# Shaping a minibinder against a RelE/ParE family toxin

The target is a RelE/ParE family toxin, or possibly one domain of it, from a type II toxin-antitoxin system in Chloroflexota.

Target sequence: MTYSIKLSTSVTDSLKQLDKRLLQRVLKKIKWLSENFEKTKQVQLTGPYSGLYKYRIGNYRLIYSIDHTEKVIFVAYFAHRSDAYKKH

Starting binder, 93 residues: MTDELEERMRSALEIIKNSPDFDRELVDERRDKIFSGKSAFTPEALEFGFEFLREISDKSKDPRVRRAIRIFHRALTALAIKELPKNKADFLD

The site spans a strand surface that includes target I63, S65, F74 and Y77, loops carrying target L45, P48, Y49 and E70, and a short helix around target R81. The binder meets it with its third and fourth helices, the loop between them and its tail.

Every structure and every effect on binding here comes from computation, not experiment. Each variant is built on the current lead, initially the starting binder, and compared with it. Residues belong to the binder unless marked as the target's.

## R66Q + I81L + D93E

What does R66Q + I81L + D93E do to binding?

Prediction: Binding becomes much weaker.

In the lead, R66 and D93 form salt bridges with target E70 and R81, while I81 rests on target I63, A76 and Y77. The variant cannot be placed reliably on the target, so its contacts offer no explanation.

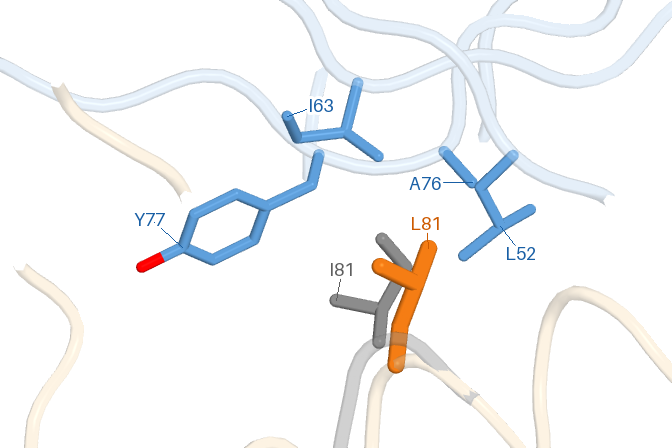
I81L beside target I63, A76 and Y77, with the old side chain gray, the new one orange and target residues blue. These views use one predicted model apiece and draw its polar contacts as dashes; the discussion ignores those that don't recur across predictions.

## H73I + L84A + F91L

Would H73I + L84A + F91L make the binder better?

Prediction: Probably not; it looks far worse.

H73 hydrogen bonds to target S65, and both L84 and F91 lean on target Y49. Losing a polar group and shrinking two hydrophobic side chains could each be costly, but the new binding mode is too uncertain to tell.

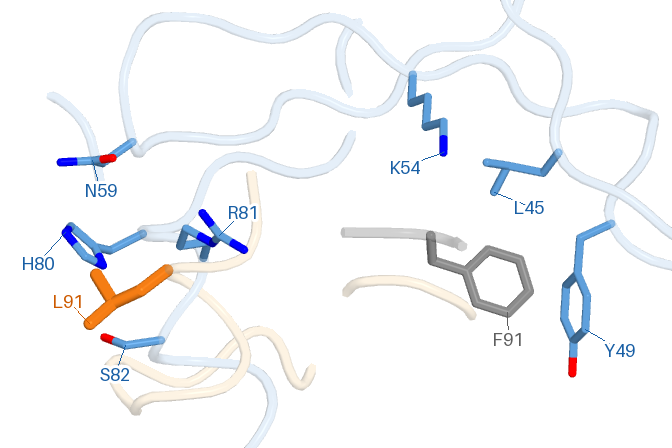
F91L, laid onto the earlier design's pose, near target L45 and Y49.

## R66V + L84R

Would R66V + L84R outcompete the current lead for the target?

Prediction: No, it would plausibly lose by a wide margin.

V66 still touches target E70 but cannot form a salt bridge. R84 keeps target Y49 and adds a hydrogen bond to target Y77, yet it brings a charge into a largely hydrophobic patch, which may cost more than the bond repays.

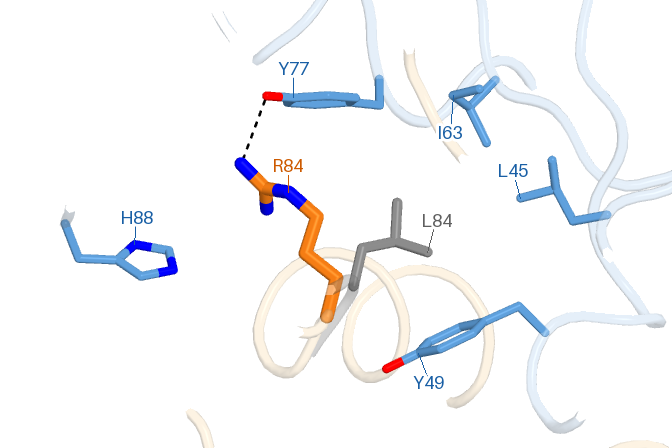
L84R among target L45, Y49, I63 and Y77.

## R66I + F91Y

Does R66I + F91Y loosen the binder's hold on the target?

Prediction: No, the hold is about the same.

I66 gives up the salt bridge to target E70, but R70 forms one instead, possibly compensating. Y91 preserves the aromatic packing on target L45 and Y49 and adds a backbone hydrogen bond with target K54. The lead stays.

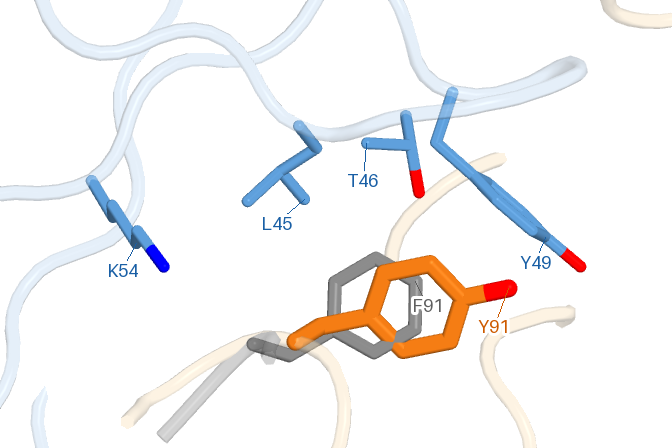
F91Y near target L45, Y49 and K54.

## E47Q + L84I

How does E47Q + L84I affect binding?

Prediction: Binding is essentially unchanged.

Q47 lies against target P48 as the glutamate did, and I84 takes over leucine's contact with target Y49. Both preserve size, which may be what these contacts need. Neither is carried forward.

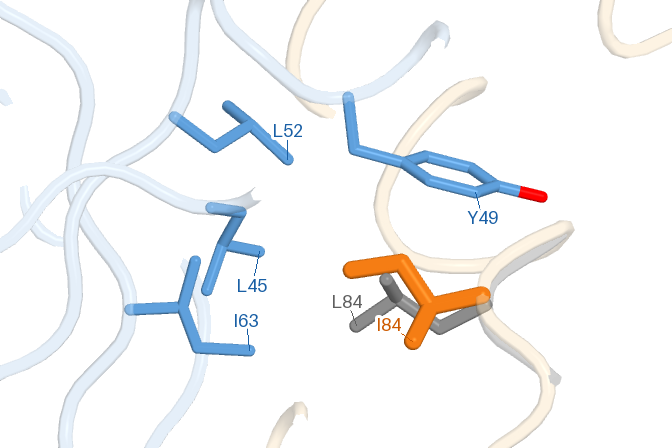
L84I beside target L45, Y49 and L52.

## D58G + A78L

Would D58G + A78L improve the binder?

Prediction: Probably, yes.

A78 has no consistent partner, whereas the longer L78 reaches target F74, adding hydrophobic contact on the strand surface. D58 only grazes target T69; G58 makes a backbone hydrogen bond to it, replacing one from S57. H73 loses its bond to target S65. Either substitution could drive the gain, and both enter the new lead.

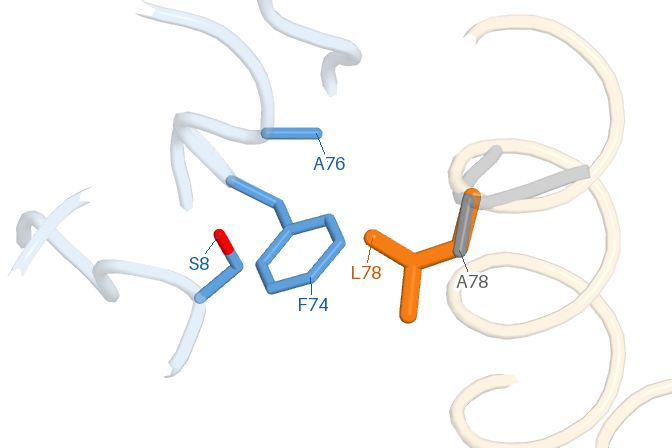
A78L beside target S8, F74 and A76.

## L84G + N87F + L92T

Would L84G + N87F + L92T beat the current lead?

Prediction: No, plausibly it would lose.

F87 gains packing on target L45, Y49 and Y77. However, G84 all but leaves target Y49, and T92 loses leucine's contact with target I63 and its backbone bond to target R61. The new ring apparently cannot replace two leucines.

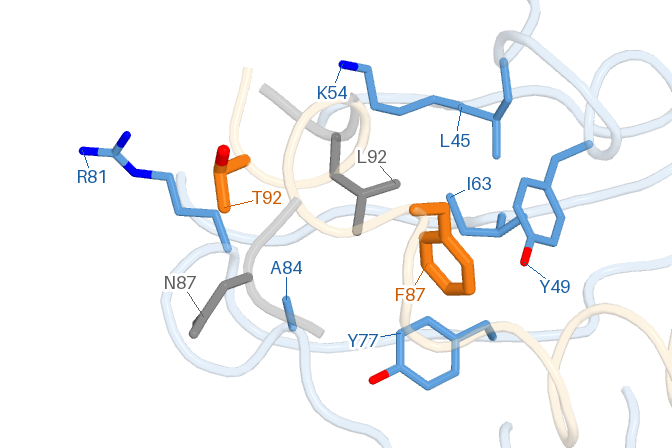
L92T and N87F with target L45, Y49, I63 and Y77.

## R70K + L84E

Does R70K + L84E weaken the binder's grip?

Prediction: Yes, the grip is reduced.

K70 loses the salt bridge that R70 makes with target E70 in this lead. E84 hardly reaches target Y49, and P85 also slips off that ring. A carboxylate is probably a poor stand-in for leucine here.

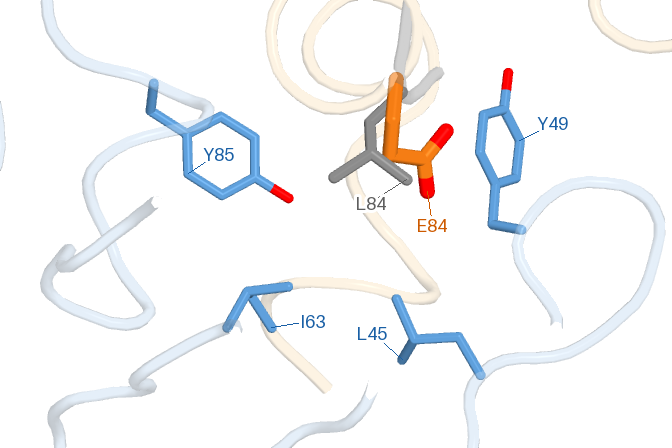
L84E near target L45, Y49 and I63.

## I81V + E83I + P85K

What consequence does I81V + E83I + P85K have for binding?

Prediction: Binding becomes stronger.

I83 trades a backbone hydrogen bond to target Y49 for hydrophobic packing on it. The smaller V81 releases target I63 and A76 but keeps target Y77, which K85 also reaches, leaving proline's contact with target Y49. L78 gains target A76, and L84 gains target L45.

Removing proline may let the end of the helix settle better, though the three effects cannot be separated. All three join the current lead.

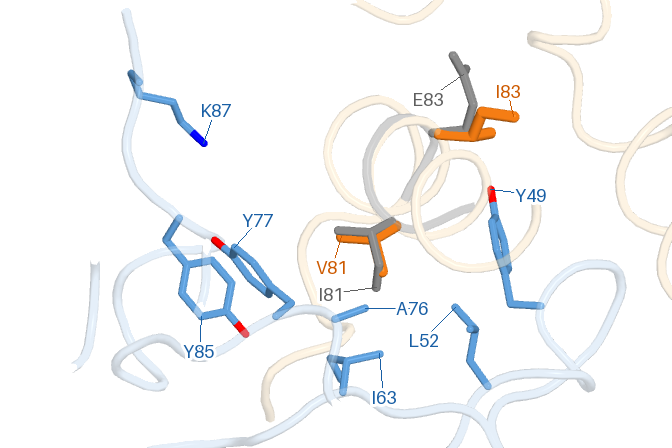
I81V and E83I with target Y49, I63, A76 and Y77.

## E47V + A80E

Would E47V + A80E make a better binder?

Prediction: Probably not; it looks worse.

V47 largely withdraws from target P48. E80 keeps alanine's contact with target L52, reaches target Y49 and hydrogen bonds to the backbone of target G51. Meanwhile, L46 loses target P48 and I83 loses target Y49, suggesting that the changes unsettle neighboring packing.

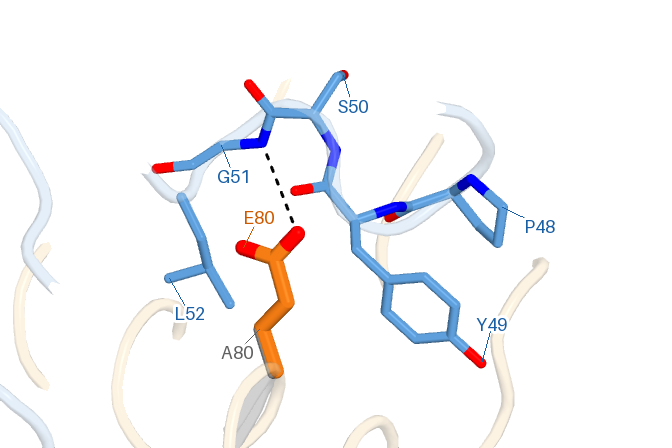
A80E beside target Y49, G51 and L52.

## L46V + F50V + A89G

Would L46V + F50V + A89G win out over the current lead?

Prediction: No, it would likely lose.

L46 covers target P48 and Y49, but V46 only brushes them. V50 keeps phenylalanine's contact with target G51, and G89 loses an already faint touch on target A84 and Y85. The shorter side chains plausibly leave the target loop less well covered.

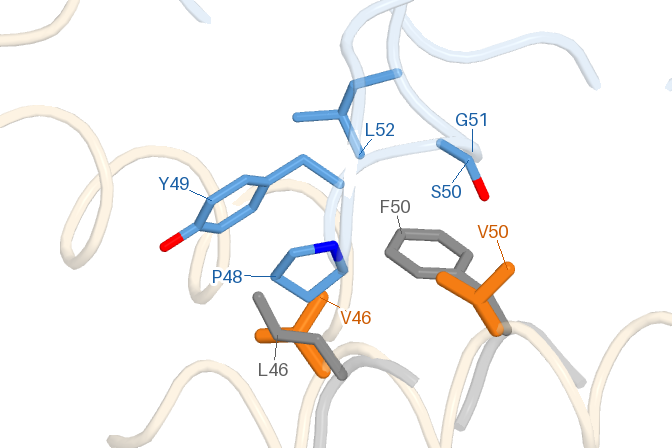
F50V and L46V facing target P48, Y49 and G51.

## L46Q + A89N + D90L

Does L46Q + A89N + D90L reduce how well the binder holds on?

Prediction: Yes, the hold is reduced.

Polar Q46 keeps target Y49 but loses target P48, and N89 finds no regular partner. Previously marginal, position 90 now packs on target Y77. L92 loses that same ring and its backbone bond to target R61, so the new contact may simply displace useful ones.

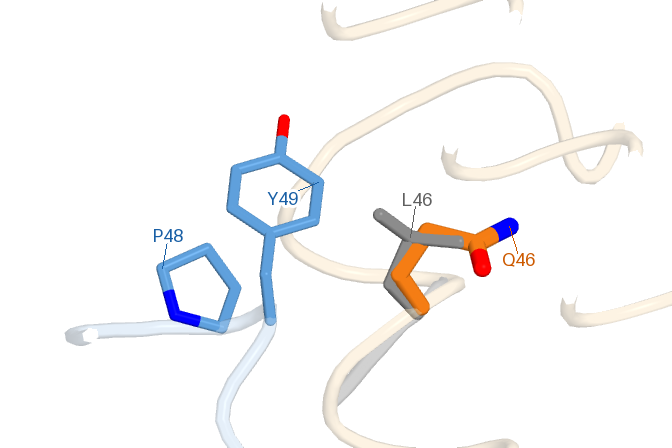
L46Q beside target P48 and Y49.

## R70Q + L84V + D93E

What does R70Q + L84V + D93E mean for binding?

Prediction: Binding becomes weaker.

Q70 packs on target E70, which R70 only skims in this lead, and V84 retains target L45 and Y49. E93 swaps hydrogen bonds with target R61 and Y85 for a salt bridge to target K54 and a backbone bond to target R56. F91 and L92 also lose their backbone bonds, so a shifted tail may be responsible.

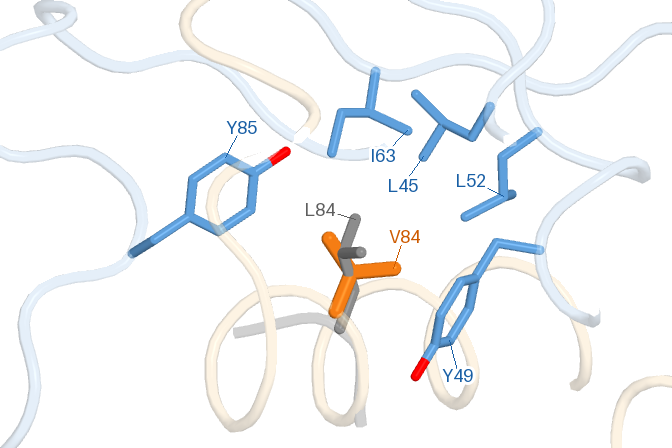
L84V among target L45, Y49 and L52.

## V81Y + F91Y

Would V81Y + F91Y be an improvement?

Prediction: Probably not; it looks worse.

Y81 adds target I63 to valine's contact with target Y77. Y91 keeps its backbone bond to target K54 but leaves target I63, Y77 and A84 for target L45. K85 and L92 lose target Y77 too. With F91Y tolerated in an earlier pairing, crowding from position 81 is a reasonable suspect.

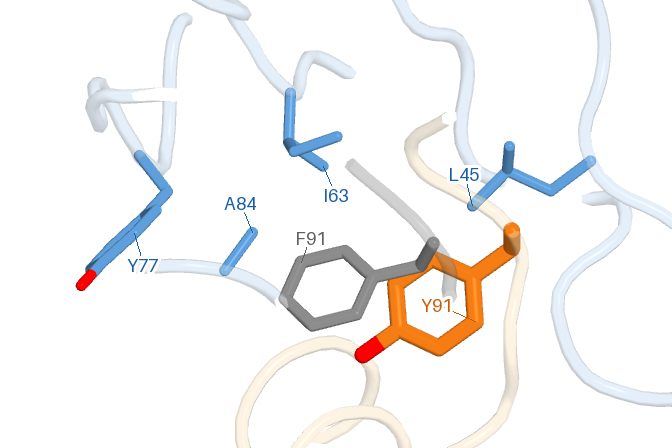
F91Y with target L45, I63, Y77 and A84.

## L46F + D93N

Would L46F + D93N outcompete the current lead?

Prediction: No, plausibly it would lose.

F46 contacts target Y49 but, unlike leucine, misses target P48. N93 keeps the backbone bond to target R61 and adds one to target K54, while losing the bond to target Y85. Dropping a negative charge beside these basic residues may also hurt.

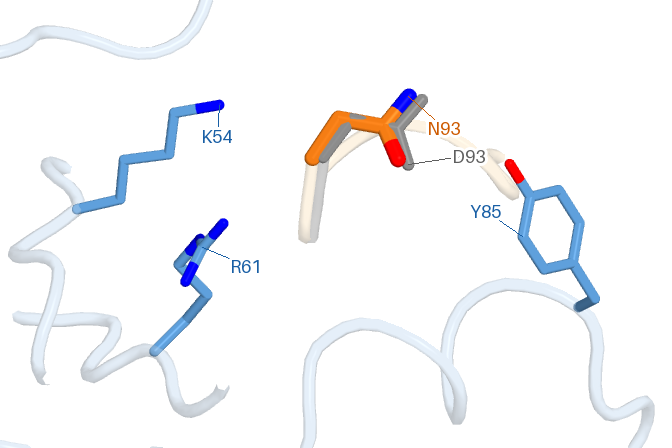
D93N near target K54, R61 and Y85.

## R66K + H73D + L84S

Does R66K + H73D + L84S loosen the hold on the target?

Prediction: Yes, the hold is greatly reduced.

K66 preserves the salt bridge to target E70. Where H73 rests on target D67, D73 brings a second negative charge close to it. Small, polar S84 keeps target Y49 but loses target L45. Repulsion and thinner packing are both plausible causes.

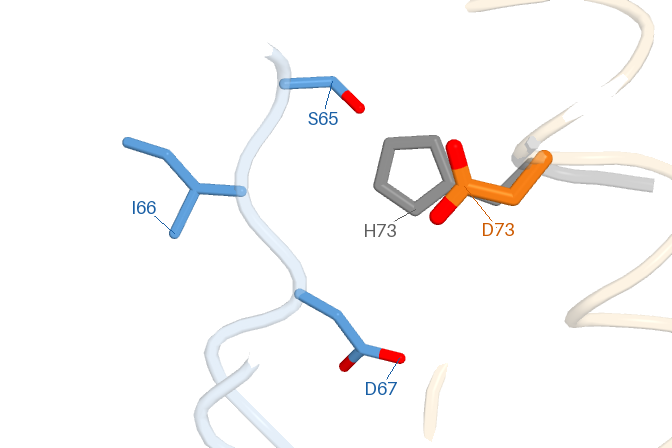
H73D beside target S65, I66 and D67.

## E47Q + H73F + L92F

How does binding respond to E47Q + H73F + L92F?

Prediction: Binding becomes weaker.

F73 spreads beyond target D67 to target S65, I66 and F74, while Q47 drifts from target P48. F92 gains target Y85 but loses leucine's packing on target Y77, R81 and D83. Both it and D93 lose backbone bonds to target R61, suggesting that the bulkier ring fits the tail poorly.

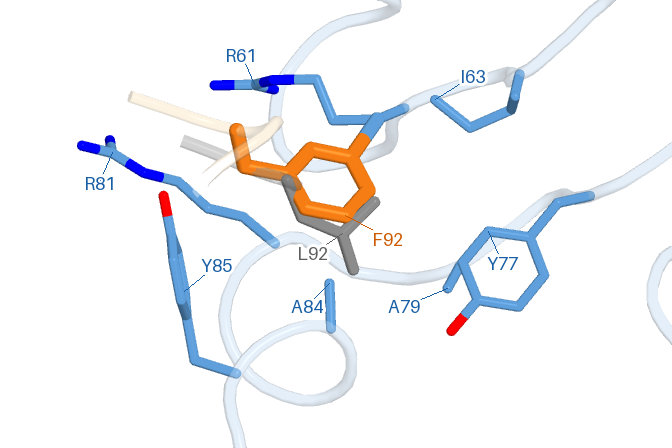
L92F among target R61, Y77, R81, A84 and Y85.

## G58K + V81E + K85L

Would G58K + V81E + K85L make the binder better?

Prediction: Probably not; it looks far worse.

K58 loses glycine's backbone bond to target T69. E81 leaves target Y77 for target A76 and a hydrogen bond to target S10, while L85 keeps target Y77. A charge on this hydrophobic surface and a less flexible loop could both contribute.

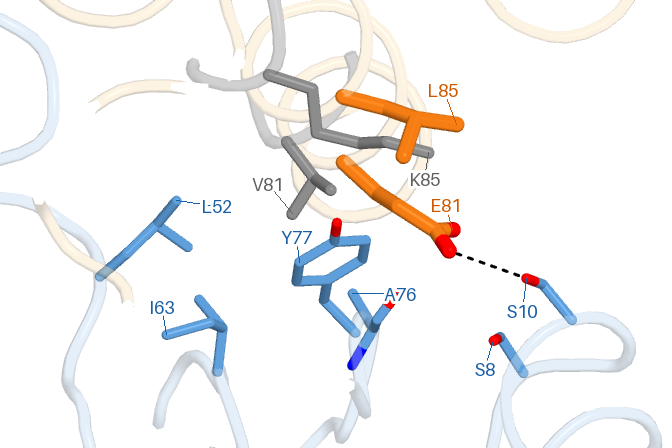
V81E and K85L with target S10, A76 and Y77.

## I83R + N87I

Would I83R + N87I beat the current lead?

Prediction: No, plausibly it would lose.

R83 still lies against target Y49, and I87 turns a glancing contact with that ring into packing. However, L46 loses both target P48 and Y49, perhaps displaced by the newcomers.

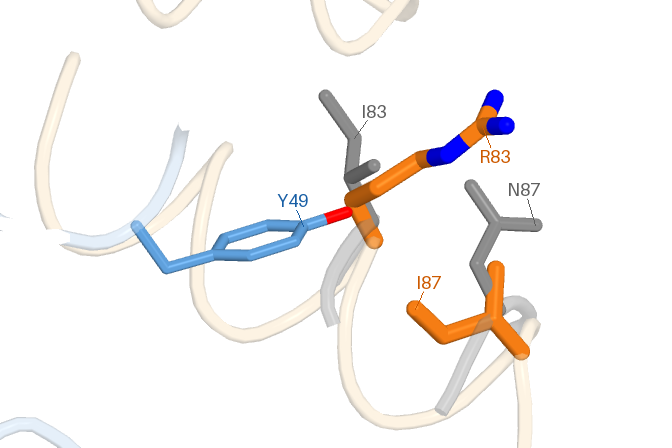
I83R and N87I around target Y49.

## What the target wants

The best design combines D58G + A78L with I81V + E83I + P85K and is predicted to bind far better than the start, with a confidently modelled interface.

Final sequence: MTDELEERMRSALEIIKNSPDFDRELVDERRDKIFSGKSAFTPEALEFGFEFLREISGKSKDPRVRRAIRIFHRALTLLAVKILKKNKADFLD

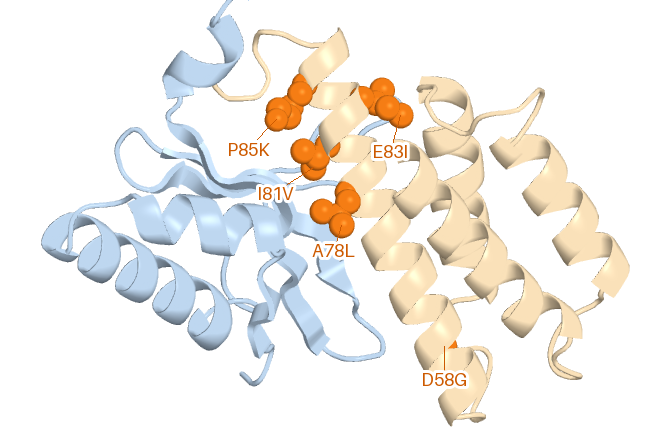
The final complex, with the target pale blue, the binder pale orange and side chains that differ from the start as orange spheres.

Because substitutions always come in groups, preferences at single positions are inferences. The predictions favor medium-sized hydrophobic side chains around the target's aromatic rings: L46 on target P48 and Y49, I83 and L84 on target Y49, and L78 on target F74 and A76. Isoleucine appears tolerated at 84. Compact A80 and V81 suit target L52 and Y77, with K85 also lying against the latter.

In the tail, they favor aromatic F91, aliphatic L92 and acidic D93, which together keep backbone bonds to target K54 and R61. Elsewhere, the preferred design has flexible G58 at target T69, a positive charge near target E70, H73 against target D67 and T77 hydrogen bonded to target S65.

The predictions disfavor charged or very small residues at 84, tyrosine or glutamate at 81, an acid facing target D67, and replacing L46 or L92. Above all, they discourage gaining a contact at the expense of the existing packing on target P48, Y49 and Y77.